Scientist: The target is a DUF4224 domain-containing protein from Pseudomonadaceae: MMLLTPEEVADLTGYRKHSAQIRWLDAQQIPYLVGGDGRAKVLRAPLIERLGGSYAQLSTEQEPQLRLDRVQPSKR

The starting binder is a nanobody, numbered sequentially along its chain: EVQLVESGGGVVQPGGSLRLSCVASRIPVSRLIIAWYRQTPGNQRDWLATIAGRNFILYADSVKGRFTVSRDNAKNTVYLQMNSLRPEDTALYYCRDVLRDYWGQGTLVTVSS

Folding the sequences together gives this model.
Amino acid sequence: MMLLTPEEVADLTGYRKHSAQIRWLDAQQIPYLVGGDGRAKVLRAPLIERLGGSYAQLSTEQEPQLRLDRVQPSKR
Amino acid sequence: EVQLVESGGGVVQPGGSLRLSCVASRIPVSRLIIAWYRQTPGNQRDWLATIAGRNFILYADSVKGRFTVSRDNAKNTVYLQMNSLRPEDTALYYCRDVLRDYWGQGTLVTVSS
């Protein structure tokens, strides 16, 4: 999934309160958007790179479309 | 200043197991983003796994299923459990505080018959 789930954001930040999660993400310079529900929306690929990993080395789950579903997800 | 010390490296036969330790000082390990890497001579360091936040863990595909990261907050230590070791796992293994870009000195793992 392209976004972290709310549970994953809680596991990442260590907080359940939305404002605390956002402050933690800001302090770590992790990119996020705030949704209409007030929750942080964190993209997996930028997060993995910020956490010292490589998105390409985690390709099995998110390797999006090896199918004819050529809807321009062309992620590398 | 944070300090990280790796240990637990050694010589093991193929198919064997080792558990590496990364002991942190001055900062609770629960507040750190700790990643494991390995390096062979003449090559860049390869990312293996990261543990962050409360329990957010990532593995590189190359080690998923064989390596497991865990954390013991009471000992301020992150572990890398390595199972089913192969000769290509021979390398110098490092832990890293990702946000501070601080690296330990490394611990050598040799897998040979």
């Amino acid at each position: 999934m392209m976004l972290l789930t709310p549970e994953e954001v809680a596991d990442l930040t260590g907080y359940r309160k939305h404002s605390a999660q956002i402050r933690w993400l800001d302090a770590q310079q992790i990119p996020y958007l705030v949704g209409g529900d007030g929750r942080a929306k964190v993209l997996r690929a930028p997060l993995i790179e910020r956490l010292g990993g490589s998105y390409a080395q985690l390709s099995t789950e998110q390797e999006p479309q090896l199918r004819l579903d050529r809807v321009q997800p062309s992620k590398r | 200043e944070v300090q990280l010390v790796e240990s637990g490296g050694g010589v093991v036969q193929p198919g064997g197991s080792l558990r590496l330790s990364c002991v942190a000082s001055r900062i609770p390990v629960s507040r750190l983003i700790i990643a494991w890497y390995r390096q062979t001579p003449g090559n860049q360091r390869d990312w293996l796994a990261t543990i962050a936040g409360r329990n957010f863990i990532l593995y590189a595909d190359s080690v998923k299923g064989r390596f497991t990261v865990s954390r013991d907050n009471a000992k301020n230590t992150v572990y890398l459990q390595m199972n089913s070791l192969r000769p290509e796992d021979t390398a110098l293994y490092y832990c890293r505080d990702v946000l501070r870009d601080y690296w330990g000195q490394g611990t050598l793992v040799t897998v040979s018959s």

Where do they meet?

Colleague: On a largely helical target patch including Leu12, Leu47, Ile48 and Leu51, flanked by Asp11 and the loop after Leu51. The binder uses all three CDR loops and some framework. The structures and effects here come from structure prediction, with no binding measured.

Scientist: In CDR2, is aspartate in place of Asn55, with leucine in place of Phe56, an upgrade?

Colleague: No, a predicted downgrade, with no reliable pose. Asn55 made a backbone hydrogen bond to target Asp11, and Phe56 packed against target Leu4, Glu8, Leu12, Leu47 and Leu51. Charge repulsion or lost bulk could be responsible.

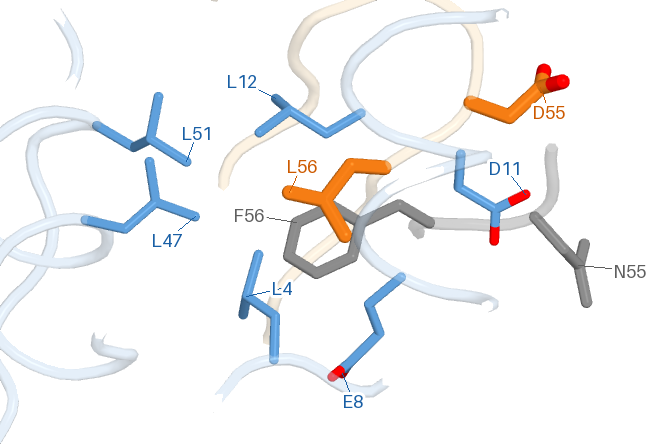
Asp55 and Leu56 near target Asp11, Leu12 and Leu51, with old side chains gray, new ones orange and target residues blue. Only one of the repeated predictions is pictured each time, with dashes for its possible hydrogen bonds; the text counts only contacts that most of the models share.

Scientist: Does arginine in place of Phe56 reduce affinity?

Colleague: Yes, sharply in the prediction, which finds no trustworthy pose. A charged side chain probably suits that leucine-rich surface poorly, despite target Glu8 nearby.

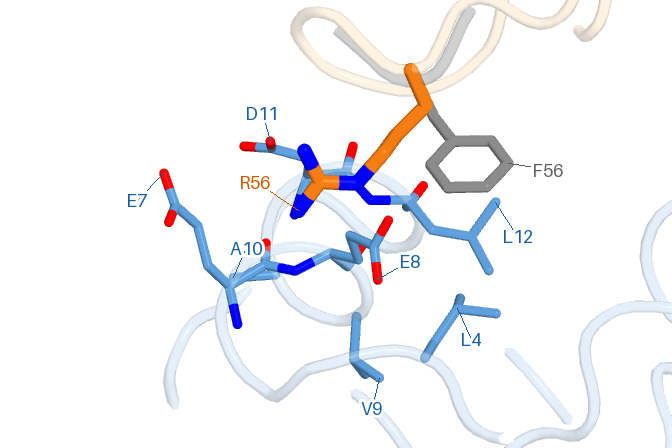
Arginine in place of Phe56, laid onto the earlier pose, near target Glu8, Asp11 and Leu12.

Scientist: Would alanine in place of CDR2's Thr50 strengthen or weaken binding?

Colleague: It's predicted to weaken it, leaving the pose uncertain. Thr50 both packs against target Leu51 and hydrogen-bonds to its backbone. Alanine lacks the hydroxyl and some bulk, and both may matter.

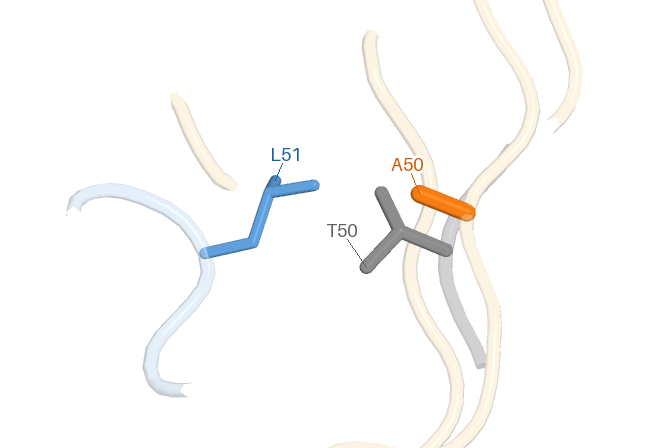
Alanine in place of Thr50, beside target Leu51.

Scientist: Is the variant with glutamate in place of CDR1's Ala35 and leucine in place of CDR3's Arg96 a stronger binder?

Colleague: No, it's predicted to be much weaker, with no dependable pose. The originals only graze target Leu51 and Gly52, respectively. Burying a charge beside Leu51 could be costly, but the mutations can't be separated.

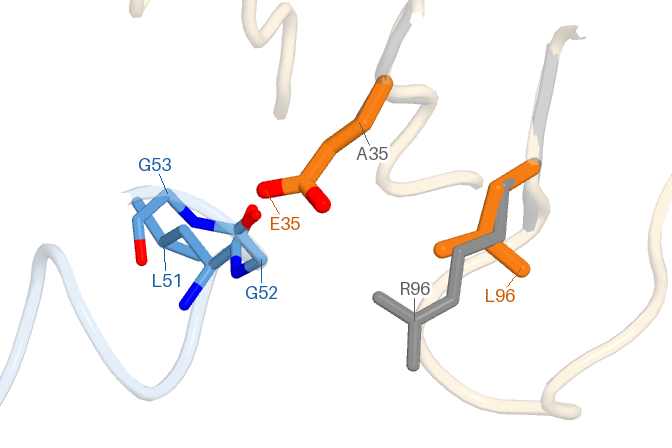
Glu35 and Leu96, laid onto the earlier pose, near target Leu51, Gly52 and Gly53.

Scientist: Would tryptophan in place of CDR1's Ile33, with asparagine in place of CDR3's Asp101, tighten or loosen the grip?

Colleague: Tighten it, as modelled, so this becomes the working design. Ile33 reached only target Leu51, whereas the broad ring also covers Trp24, Gln28, Ile30 and Arg50. Binder position 101 makes no lasting contact either way. The gain comes despite binder Arg54 losing its salt bridge to target Asp11.

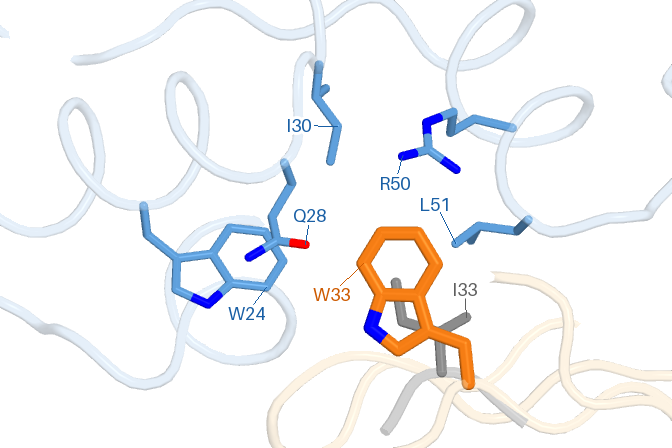
Tryptophan in place of Ile33, among target Trp24, Gln28, Ile30, Arg50 and Leu51.

Scientist: In CDR2, is valine in place of Ala52, with isoleucine in place of Leu58, an upgrade?

Colleague: Yes, a predicted upgrade, and both carry forward. The positions keep their target partners, Leu51 and Ile48 respectively. The pose shifts, bringing binder Trp47 against target Ile48 while costing backbone bonds at binder Arg54 and Asn55. Better hydrophobic fit may outweigh that loss.

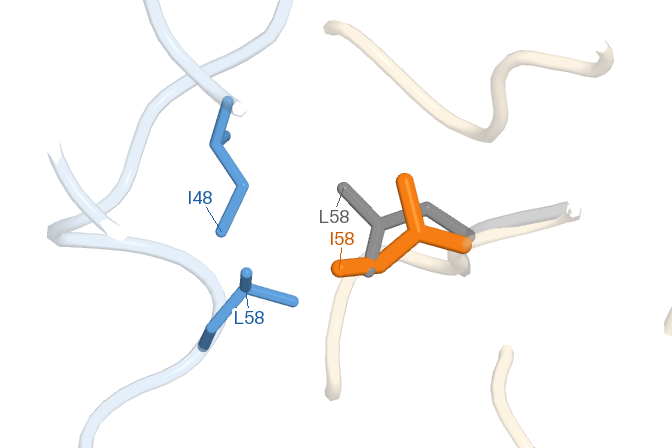
Isoleucine in place of binder Leu58, near target Ile48 and Leu58.

Scientist: Does serine in place of Thr50, with glutamate in place of Ile58, reduce affinity?

Colleague: Yes, the predicted drop is large, and no clear pose emerges. Serine keeps a hydroxyl but loses a methyl beside target Leu51, while glutamate puts charge where isoleucine met target Ile48. Either could spoil the packing.

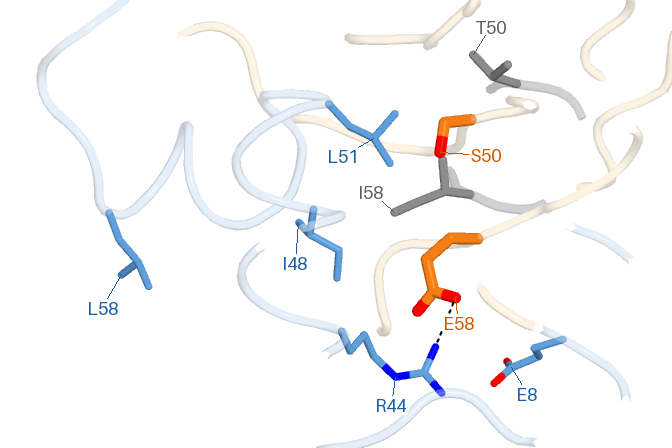
Ser50 and Glu58 near target Arg44, Ile48 and Leu51.

Scientist: Would valine in place of CDR1's Ile34 strengthen or weaken binding?

Colleague: Neither; predicted binding stays about the same, and Ile34 remains. Neither side chain steadily touches the target, which may explain the indifference.

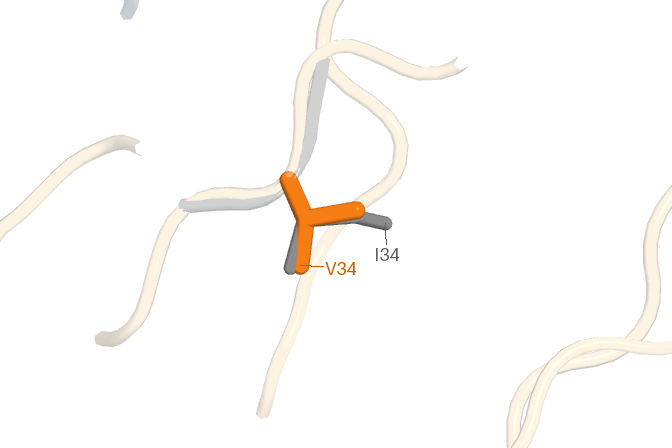
Valine in place of Ile34, with the old binder laid onto the new pose and no target residue close enough to draw.

Scientist: Does threonine in place of CDR3's Leu99 make a stronger binder?

Colleague: No, it's expected to bind about as well, and isn't kept. Leucine only brushes target Gln28 and Arg50, so threonine's lack of steady contact apparently costs little.

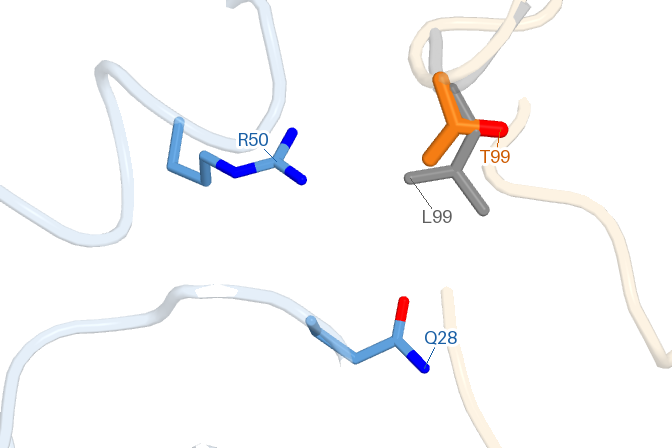
Threonine in place of Leu99, near target Gln28 and Arg50.

Scientist: Would aspartate in place of CDR2's Tyr59, with threonine in place of CDR3's Val98, tighten or loosen the grip?

Colleague: Loosen it, the prediction says. Asp59 grazes target Leu58, where tyrosine had no steady contact, and Thr98 still packs against target Leu51. Binder Trp47 loses target Ile48. Added polarity beside leucines is a plausible cause.

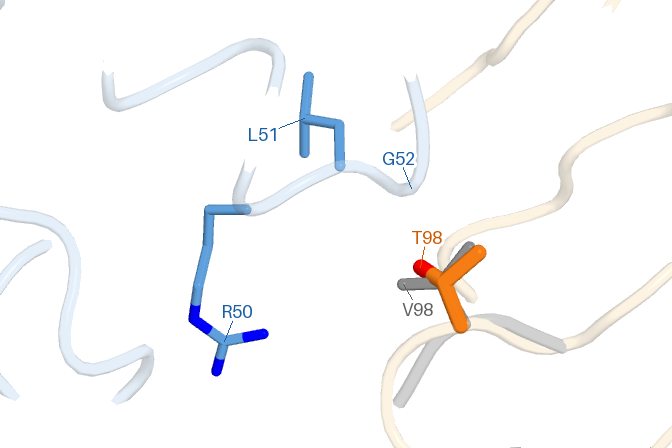
Threonine in place of Val98, near target Arg50, Leu51 and Gly52.

Scientist: Is isoleucine back in place of Trp33 an upgrade?

Colleague: No, a computed downgrade. The pose shifts, and of the ring's target partners isoleucine keeps only Leu51. Since binder Asn101 stays, this isolates tryptophan's benefit, probably its wider coverage.

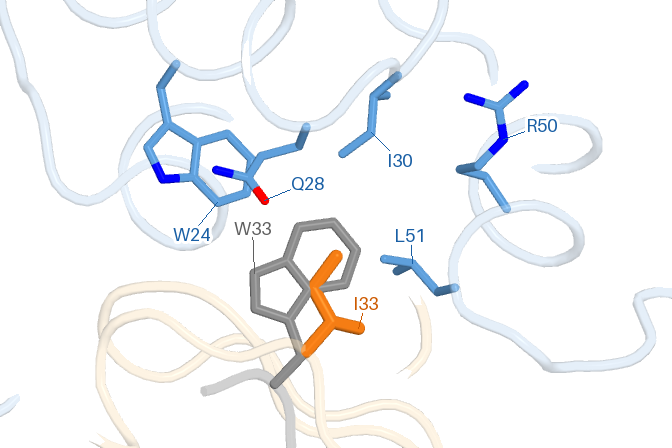
Isoleucine in place of Trp33, near target Trp24, Gln28, Ile30, Arg50 and Leu51.

Scientist: Does serine in place of CDR2's Arg54, with lysine in place of Leu99, reduce affinity?

Colleague: No, predicted affinity rises, and both join the working design. Serine gives up arginine's packing and backbone bond with target Asp11, but lysine hydrogen-bonds to target Gln28, which leucine only brushed. The pose shifts, and binder Val52 reaches target Leu12. Neither mutation can take sole credit.

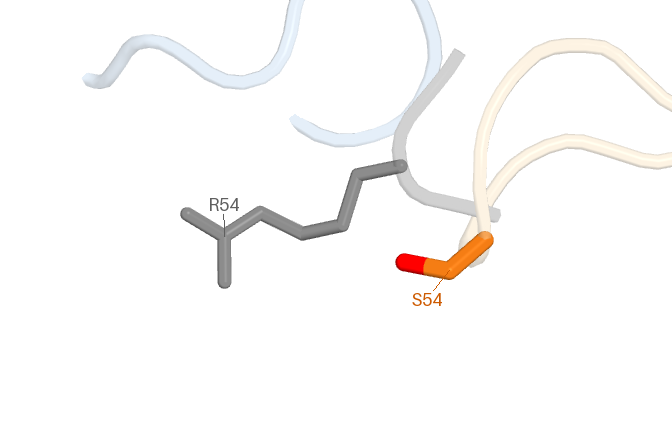
Serine in place of Arg54, with the old binder laid onto the new pose and no target residue close enough to draw.

Scientist: Would methionine in place of CDR3's Arg100 strengthen or weaken binding?

Colleague: It's predicted to weaken it. Neither residue holds a target contact, though the pose moves and binder Arg45 and Trp103 meet target Tyr55 and Leu66, respectively. The contacts don't explain the loss.

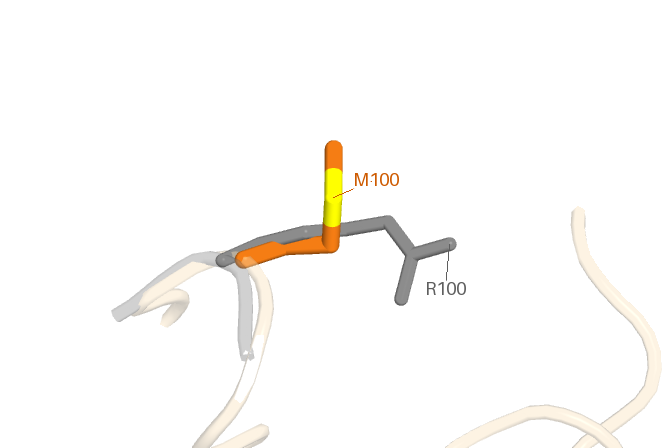
Methionine in place of Arg100, with the old binder laid onto the new pose and no target residue close enough to draw.

Scientist: Does tyrosine in place of Trp33, with phenylalanine in place of Val52, make a stronger binder?

Colleague: No, a far weaker one by prediction, without a settled pose. Both originals pack against target Trp24 and Leu51. Tyrosine may cover less, and phenylalanine may crowd the space valine occupied.

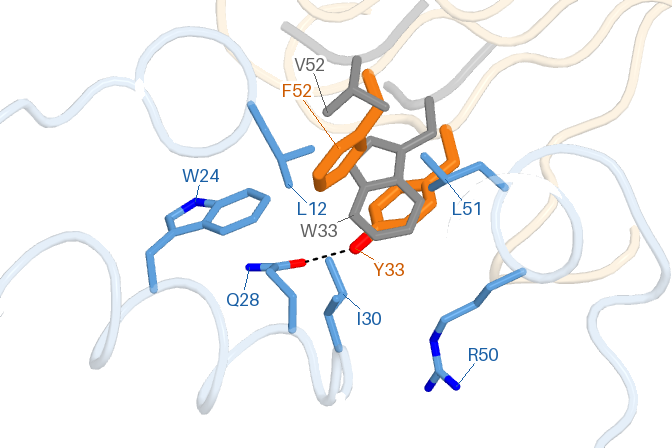
Tyr33 and Phe52 near target Leu12, Trp24 and Leu51.

Scientist: Would valines in place of Asn55 and Phe56 tighten or loosen the grip?

Colleague: Loosen it greatly, as modelled. The pose shifts, and Val55 skims target Asp69, Arg70 and Val71 instead of Asp11. Of phenylalanine's target partners, Val56 retains only Leu12, so it is probably too small to span the patch.

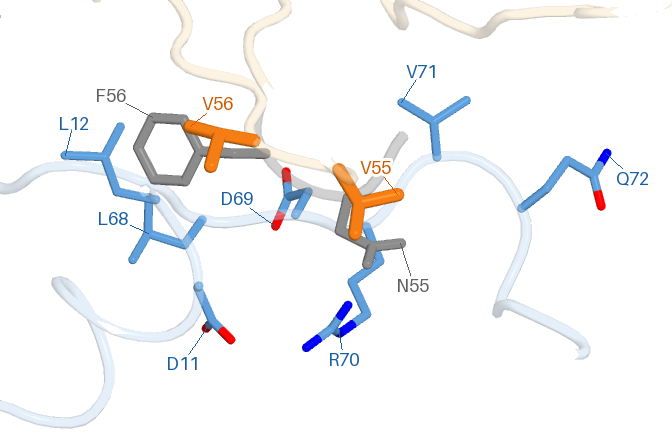
Val55 and Val56, with the old binder laid onto the new pose, near target Asp11, Leu12 and Leu68 through Gln72.

Scientist: Is glycine in place of Trp33, with threonine in place of Ala35, an upgrade?

Colleague: No, a steep predicted downgrade, with no convincing pose. Glycine removes the ring that covered target Trp24, Gln28, Arg50 and Leu51. Threonine may also crowd Leu51, which alanine just touched.

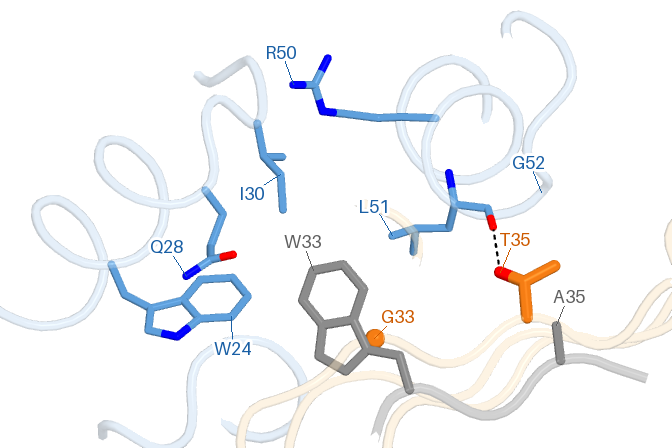
Gly33 and Thr35 near target Trp24, Gln28, Arg50 and Leu51.

Scientist: Does alanine back in place of Val52 reduce affinity?

Colleague: No, it raises predicted affinity, and it's kept. Alanine retains target Leu51 but gives up Leu12 and Trp24, and binder Trp33 loses target Trp24 and Arg50. In exchange, binder Ser54 forms backbone hydrogen bonds with target Asp11 and Leu12, and binder Asn55 with Asp11. The smaller side chain seems to let CDR2 settle closer.

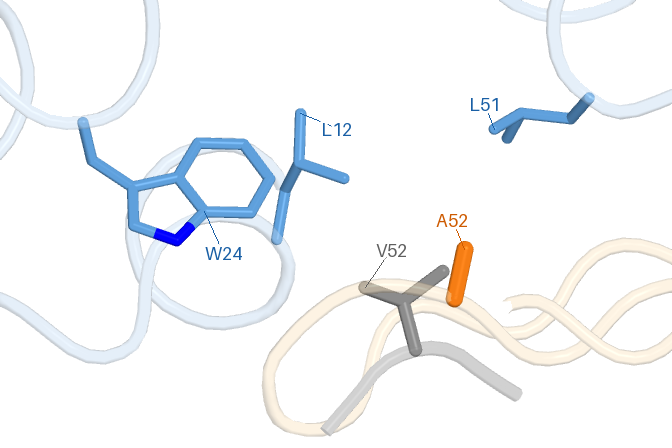
Alanine in place of Val52, near target Leu12, Trp24 and Leu51.

Scientist: Would tyrosine in place of Phe56, with aspartate in place of Arg96, strengthen or weaken binding?

Colleague: It's predicted to weaken it greatly. Tyrosine keeps phenylalanine's partners, and Asp96 forms a salt bridge with target Arg70, where arginine merely grazed target Gly52. But the pose shifts, and binder Trp47 loses target Gln57 and Leu58. That loss, or a buried hydroxyl, may outweigh the bridge.

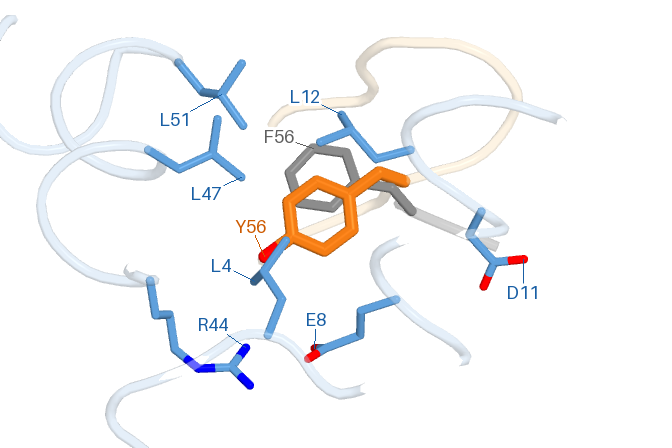
Tyrosine in place of Phe56, near target Leu4, Glu8, Leu12, Leu47 and Leu51.

Scientist: Which design comes out best overall?

Colleague: The one carrying Trp33, Ser54, Ile58, Lys99 and Asn101, with Ala52 restored. It has a confident modelled interface and is predicted to bind far better than the start: EVQLVESGGGVVQPGGSLRLSCVASRIPVSRLWIAWYRQTPGNQRDWLATIAGSNFIIYADSVKGRFTVSRDNAKNTVYLQMNSLRPEDTALYYCRDVKRNYWGQGTLVTVSS

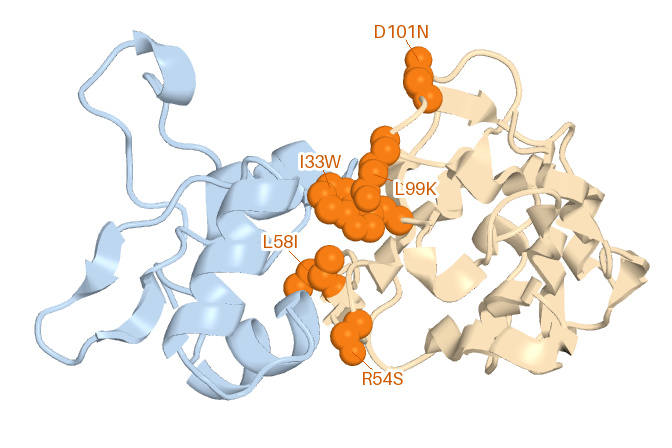
The final complex, with the target pale blue, the binder pale orange and side chains that differ from the start as orange spheres.

Scientist: So what does this target want?

Colleague: The predictions favor surrounding target Leu51 with the binder's broad Trp33, small Ala52, aromatic Phe56, nonpolar Val98 and Thr50, which also bonds to Leu51's backbone. Hydrophobic binder Ile58 suits target Ile48, while framework Tyr37, Trp47 and Asp61 hold the target loop from Gly52 to Leu58.

At the edges, they favor backbone bonds from binder positions 54 and 55 to target Asp11, and possibly a hydrogen-bond donor at binder position 99 for target Gln28. They argue against shrinking the binder's Trp33 or Thr50, replacing Phe56, enlarging Ala52, or putting charge against the hydrophobic patch, though some of that evidence comes from paired mutations.